The target was a PAS domain-containing protein from Denitrovibrio, possibly a single domain of it.

Target sequence: MDDVCGAMVQMDLDGRIISWNQSAENILGFKEEEVLGINGVQNIFVNNVGDEDMLDVAKTGEVYYSFESYVRNSNGEMQPVALVTSPISDEEGTVTGVTILISNILLI

Starting nanobody, numbered sequentially along the chain: EVQLVESGGGLVQAGGSLRLFCAASGFTSDYLLTAWLRQAPGKRREWVALIQEDGKTKYADSVKDRFTISRDNAKNTVSLQMNSLKPEDTAIYFCARLDGIGRVLWGQGTQVTVSS

The predicted pose of the binder on its target:
């Protein structure tokens, strides 16, 4: 799917990837079947110095915003991105995971 | 389509102040944040400040307490007040907007030069 939406990734609260859209493949280079079930925090969304943990923020029900984050792409490169991480809640209001909007901020 | 246009750059002596403006032309759609970044000669582009859609602001440590980002929704502008400027603040300053579908829109940049 070649739509203009940014990369959309869903993870559970343990950081395991549960969805990976076409834009995520285009921006980061991994196909969905390569990353489903893999721990995204350990392999893709590696911690950045000075940033709050996006899963810890989501567990409080808050949205995490970062314009200066880095993710590992399929070439092994650390790629600068903007992240907006929103909690996923069940029908009882309990946070069960996160949706991550990822935007490439490389210019040039 | 929204275009971002920066203005307010120029030459200023160390210790001085400048105010940059980022104006969005065209229709306004939902956006999540507007940010200022800068790129000094020979250096990577670095983040400076941002303002979220709810008005919360964040600053890089290098500019904290000297720079203030603010928004005027009636004029569809975001500004950056830069006080106590230093020669190391010399750079091309860019504004960028992250919209609700994950696109980053960039302005063309405005030069700020701080002479010692």
């Amino acid at each position: 799917m070649d739509d203009v939406c940014g990369a959309m990734v869903q993870m559970d609260l343990d950081g395991r990837i549960i969805s990976w859209n076409q834009s995520a493949e285009n921006i980061l280079g991994f196909k969905e079947e390569e990353v489903l079930g893999i721990n995204g925090v350990q392999n893709i969304f590696v911690n950045n110095v000075g940033d709050e943990d996006m899963l810890d923020v989501a567990k409080t029900g808050e949205v995490y915003y970062s314009f200066e984050s880095y993710v590992r792409n399929s070439n092994g490169e650390m790629q600068p991105v903007a992240l907006v991480t929103s909690p996923i809640s069940d029908e009882e209001g309990t946070v069960t995971g996160v949706t991550i909007l990822i935007s490439n901020i490389l210019l040039i | 389509e929204v275009q971002l246009v920066e203005s307010g750059g120029g030459l200023v002596q160390a210790g001085g102040s400048l105010r940059l403006f980022c104006a969005a032309s065209g229709f306004t759609s939902d956006y999540l944040l507007t940010a200022w970044l800068r790129q000094a000669p020979g250096k990577r582009r670095e983040w400076v400040a941002l303002i979220q859609e709810d008005g919360k602001t964040k600053y890089a440590d290098s500019v904290k307490d000297r720079f203030t980002i603010s928004r005027d929704n009636a004029k569809n502008t975001v500004s950056l007040q830069m006080n106590s400027l230093k020669p190391e603040d010399t750079a091309i300053y860019f504004c960028a907007r992250l919209d609700g579908i994950g696109r980053v829109l960039w302005g063309q940049g405005t030069q700020v030069t701080v002479s010692s």

All structures and mutational effects described here were inferred from a structure prediction model, and none was measured.

The first variant combined L32M in CDR1, Q52R in CDR2 and R103L in CDR3, and it scored below the starting design. Originally, L32 lay against target V84, Q52 rested on target Y65, and R103 grazed target V4. The model could not place the variant reliably, so no single mutation could be blamed, and the starting design remained the incumbent.

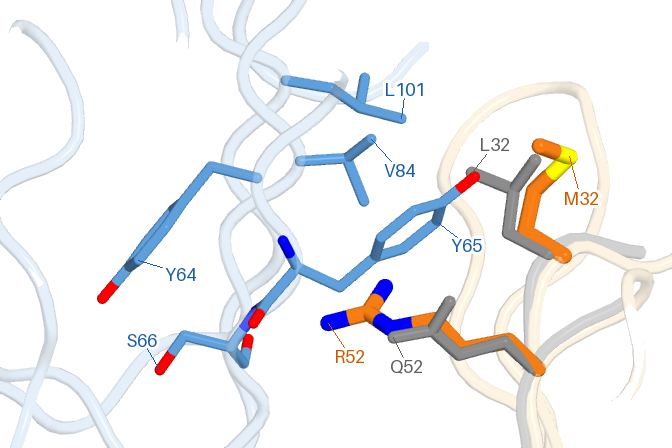
L32M and Q52R are overlaid on the starting pose near target Y65, V84 and L101, with old side chains gray, new ones orange and target residues blue. Only one of the repeated predictions is pictured each time, with dashes for its possible hydrogen bonds; the text follows the consensus of the predictions, so the two can differ.

L33F in CDR1, K58D in CDR2 and D99N in CDR3 were together predicted to be damaging. L33 had leaned on target F67, K58 had hydrogen-bonded to the backbone of target Y65, and D99 had brushed target L101. The charge reversal at 58 could have cost that bond, but the pose was too uncertain to tell.

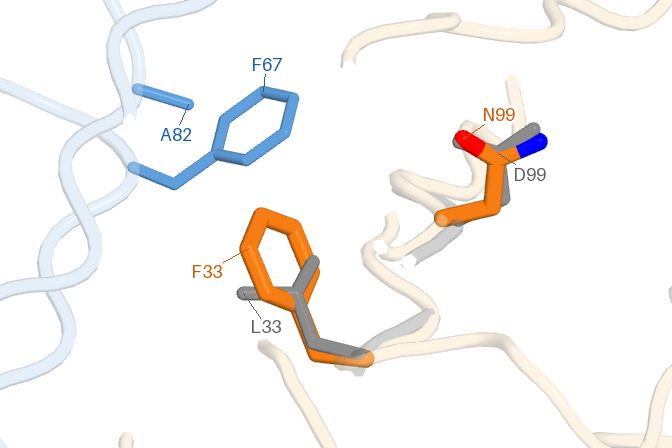
L33F and D99N are overlaid on the starting pose with target F67 and A82.

With L98G in CDR3, predicted affinity was lower. The leucine had only skimmed target A82, V84 and S103. Glycine removes that side chain and frees the backbone, perhaps loosening the loop, and no dependable pose emerged.

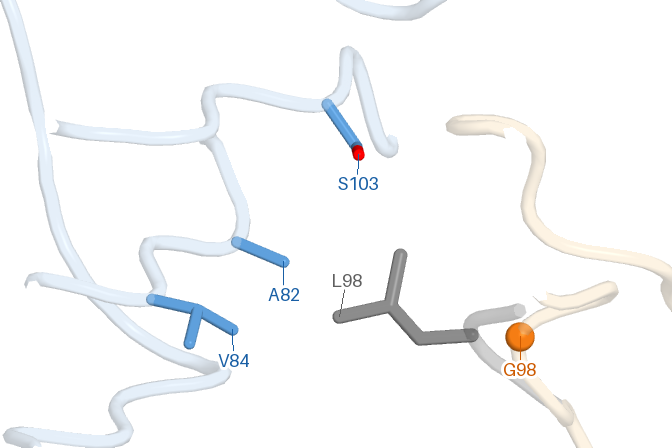
L98G is overlaid on the starting pose beside target A82, V84 and S103.

L32M alone was computed to be unfavorable. It exchanged the branched leucine against target V84 for a longer, more flexible side chain. In this background the model found no convincing arrangement, leaving the cause open.

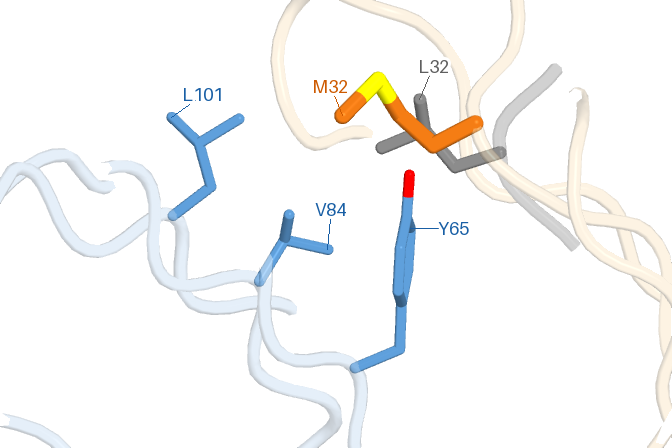
L32M is shown with target Y65, V84 and L101.

I101G in CDR3 made the nanobody less likely to bind, by the model. I101 had formed a main-chain hydrogen bond with the backbone of target G6. Glycine can make the same bond, so the unresolved pose may reflect the loss of a branched side chain that held the loop in shape.

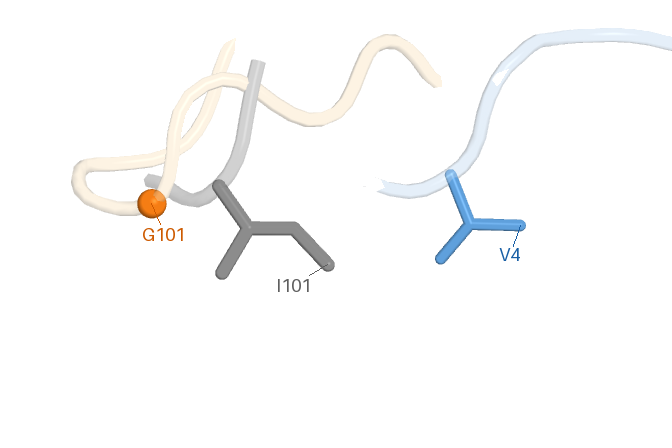
I101G is shown near target V4.

The combination of Q52N, I101T and G102A also scored below the incumbent. It shortened the residue on target Y65, made the one bonded to target G6 more polar, and added a methyl where the binder's G102 backbone had bonded to target S103. Without a trustworthy pose, these effects could not be separated.

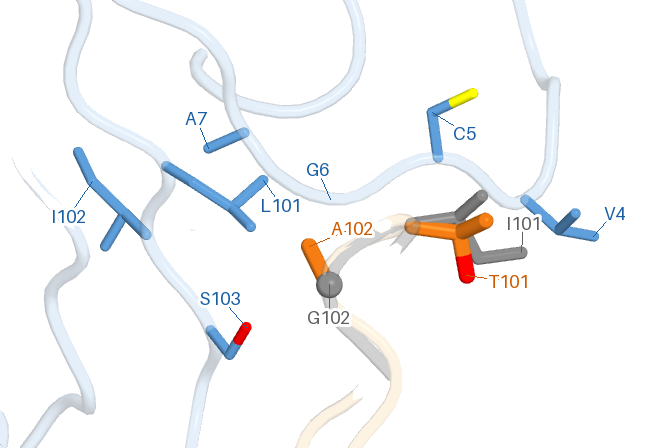
I101T and G102A are overlaid on the starting pose near target V4 to A7 and L101 to S103.

A35H in CDR1 was predicted to be damaging. The alanine had sat against target F67, along with the binder's L33, L37, W47 and L50. A bulky, polar imidazole may have crowded that hydrophobic cluster, although the model gave no firm placement to confirm it.

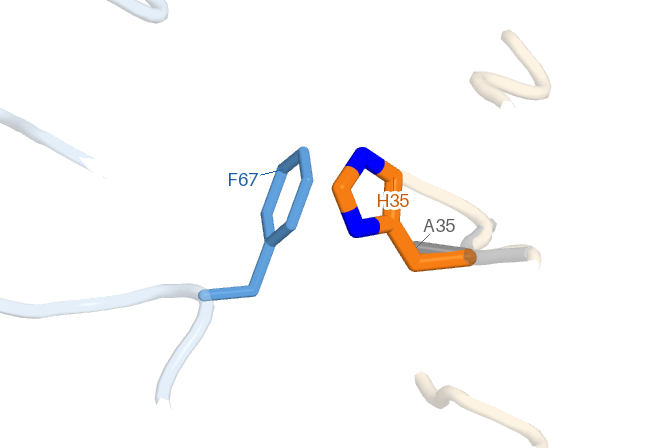
A35H is overlaid on the starting pose next to target F67.

With L33F, Q52R and R103L together, predicted affinity was much higher, and this variant became the incumbent. Where L33 had met target F67, F33 reached target Y65, F67, V84, I105 and L106. R52 lay against both target Y65 and F67, whereas glutamine had engaged only the tyrosine. L103 grazed target G6, much as arginine had grazed V4.

The nanobody also shifted. Its A35, L37 and W47 left target F67, with L37 and W47 settling on target L106 and A96 meeting target I105. The larger ring at 33 plausibly tied this hydrophobic surface together, but it was never tested alone. Each of these mutations had appeared in an earlier, unfavorable combination, so their company evidently mattered.

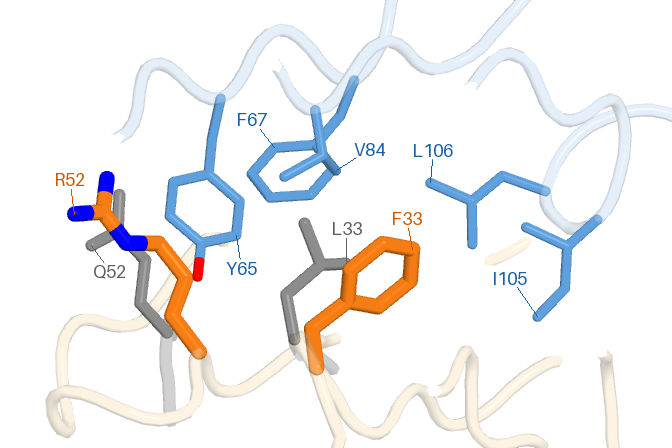
L33F and Q52R are shown with target Y65, F67, V84, I105 and L106.

L50F and E53Y in CDR2, with V104W in CDR3, were computed to be strongly unfavorable. L50 had contacted target F67, E53 had been at the fringe of target Y65, and V104 had rested on target I105. So much added aromatic bulk may have overfilled the interface, but the complex was too poorly defined to locate a clash.

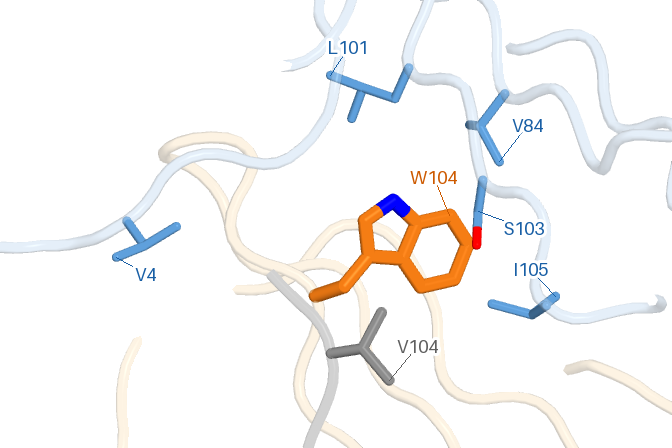
V104W is shown among target V4, V84, L101, S103 and I105.

A variant carrying R52S, D99N and L103T scored far below the incumbent. Serine kept the contact with target Y65 but lost F67. N99 still brushed target L101, and the binder's T103 now grazed target S103 instead of G6. The pose moved, pulling F33 off target I105 and L106, and the binder's L37 off L106 too. Meanwhile the binder's L50 met target Y65, K56 formed a salt bridge with target E62, and K58 bonded to the target Y65 backbone. Those gains apparently could not replace the lost hydrophobic contacts.

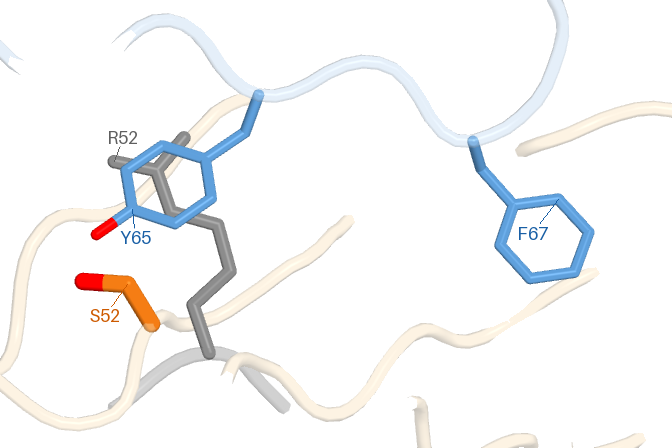
R52S is shown beside target Y65 and F67.

L50R left the nanobody much less likely to bind, by the model. Leucine had offered target F67 a compact nonpolar partner, and arginine probably brought a charge that was hard to accommodate there. No credible pose remained to check this.

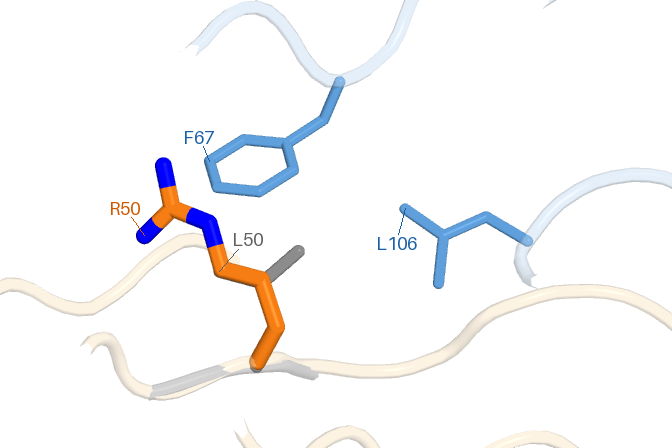
L50R is overlaid on the incumbent's pose with target F67 and L106.

The reversion R52Q lowered predicted affinity. Glutamine still touched target Y65 and F67, but the binder's F33 lost target L106, while W47 picked up target E68. This isolated a contribution from arginine, whose long chain and flat, charged tip may suit the aromatic rings and help keep F33 seated.

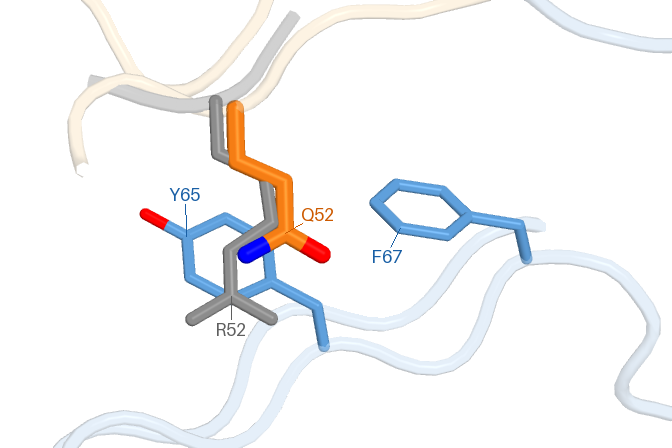
R52Q is shown against target Y65 and F67.

V104T was predicted to be advantageous and was carried forward. Threonine has nearly the shape of valine and kept the contact with target I105. Its hydroxyl might suit a partly exposed position, but the unchanged contacts did not explain the gain.

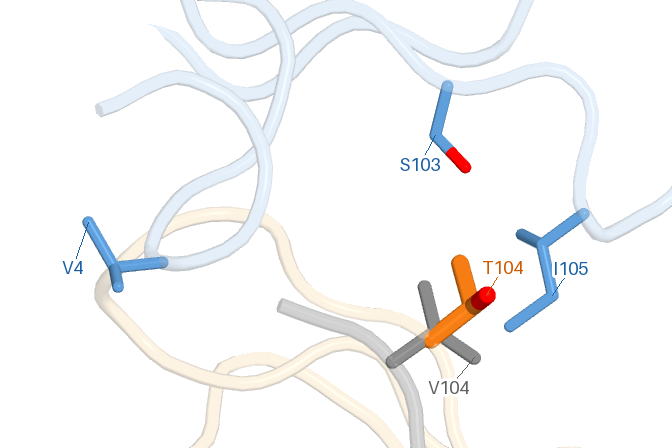
V104T is shown with target V4, S103 and I105.

L32M, now made on this incumbent, was computed to be favorable and was kept. Like the leucine before it, methionine lay against target V84 and L101 while its backbone hydrogen-bonded to target Y65. The flexible chain may have fitted the shifted pose better, though no new contact showed this. The same mutation had scored below the starting design, so its value depended on the background.

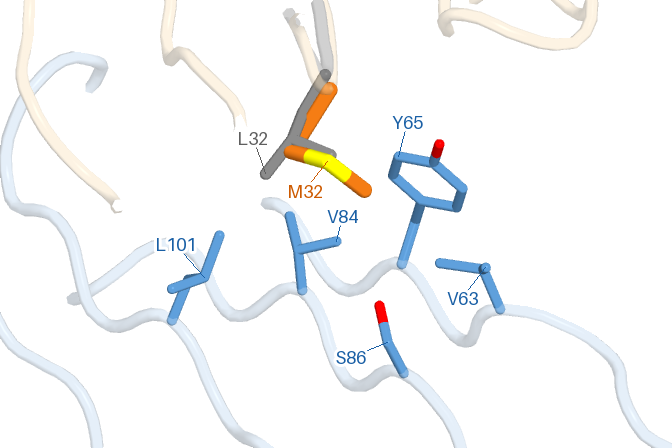
L32M is shown among target V63, Y65, V84, S86 and L101.

R97A in CDR3 was predicted to be tolerated, with essentially no change, and the incumbent stayed. Both arginine and alanine made only glancing contact with target I105, although the binder's M32 lost target L101. The long, charged side chain seemed to contribute little.

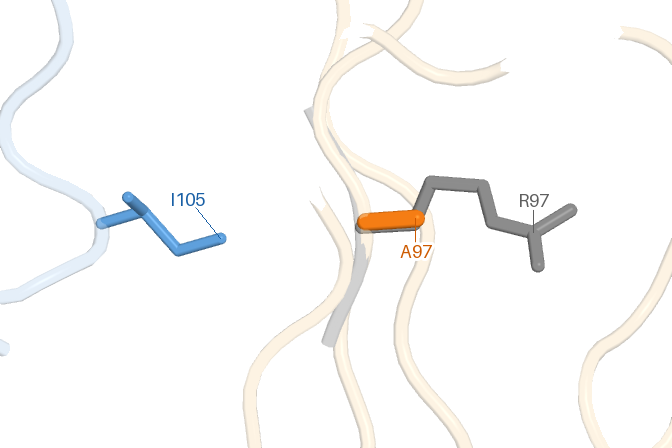
R97A is shown near target I105.

I101V left predicted affinity about the same and was not adopted. Valine preserved both the contact with target C5 and the main-chain bond to target G6. Taken with the earlier glycine result, this suggested that a branched side chain was useful here but isoleucine's extra carbon was dispensable.

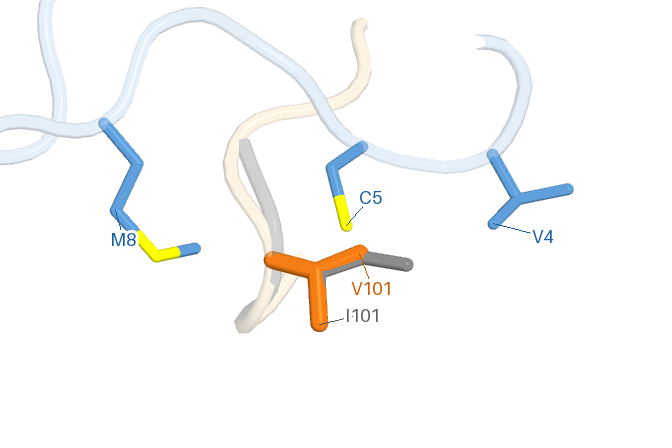
I101V is shown with target V4, C5 and M8.

The best design overall carried L32M, L33F, Q52R, R103L and V104T. It scored far above the start, with a confidently predicted interface.

Final sequence: EVQLVESGGGLVQAGGSLRLFCAASGFTSDYMFTAWLRQAPGKRREWVALIREDGKTKYADSVKDRFTISRDNAKNTVSLQMNSLKPEDTAIYFCARLDGIGLTLWGQGTQVTVSS

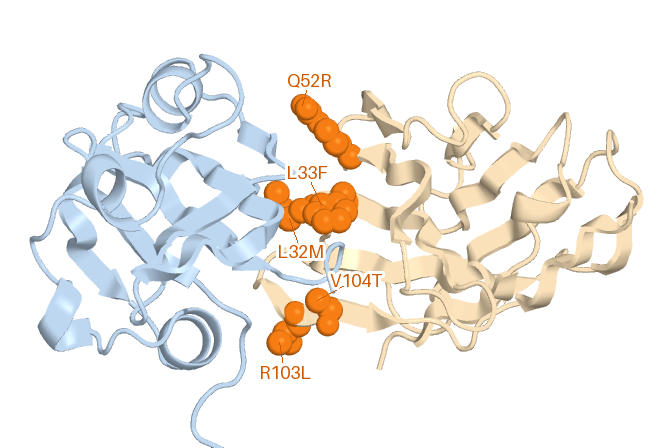
The final complex is shown with the target pale blue, the binder pale orange and the mutated side chains as orange spheres.

For this target, the predictions favored covering the hydrophobic surface formed by its Y65, F67, V84, I105 and L106. On the binder, that meant phenylalanine at 33 in combination with arginine at 52, leucine at 50 against target F67, and, once that pose was established, methionine at 32 against target V84 and L101. Framework W47 and W106 covered target L106 and I105, and the binder's K58 paired with target E68, though none of these was tested alone.

In CDR3, the model favored a branched hydrophobic residue at 101, with its backbone bonded to target G6, and a compact threonine at 104 against target I105. The binder's L103 joined I101 on target C5, while the side chain at 97 mattered little. The predictions argued against a charge at 50, shortening 52, and adding several aromatics at once around the interface, and, in the starting background, against histidine at 35 or glycine at 98 or 101.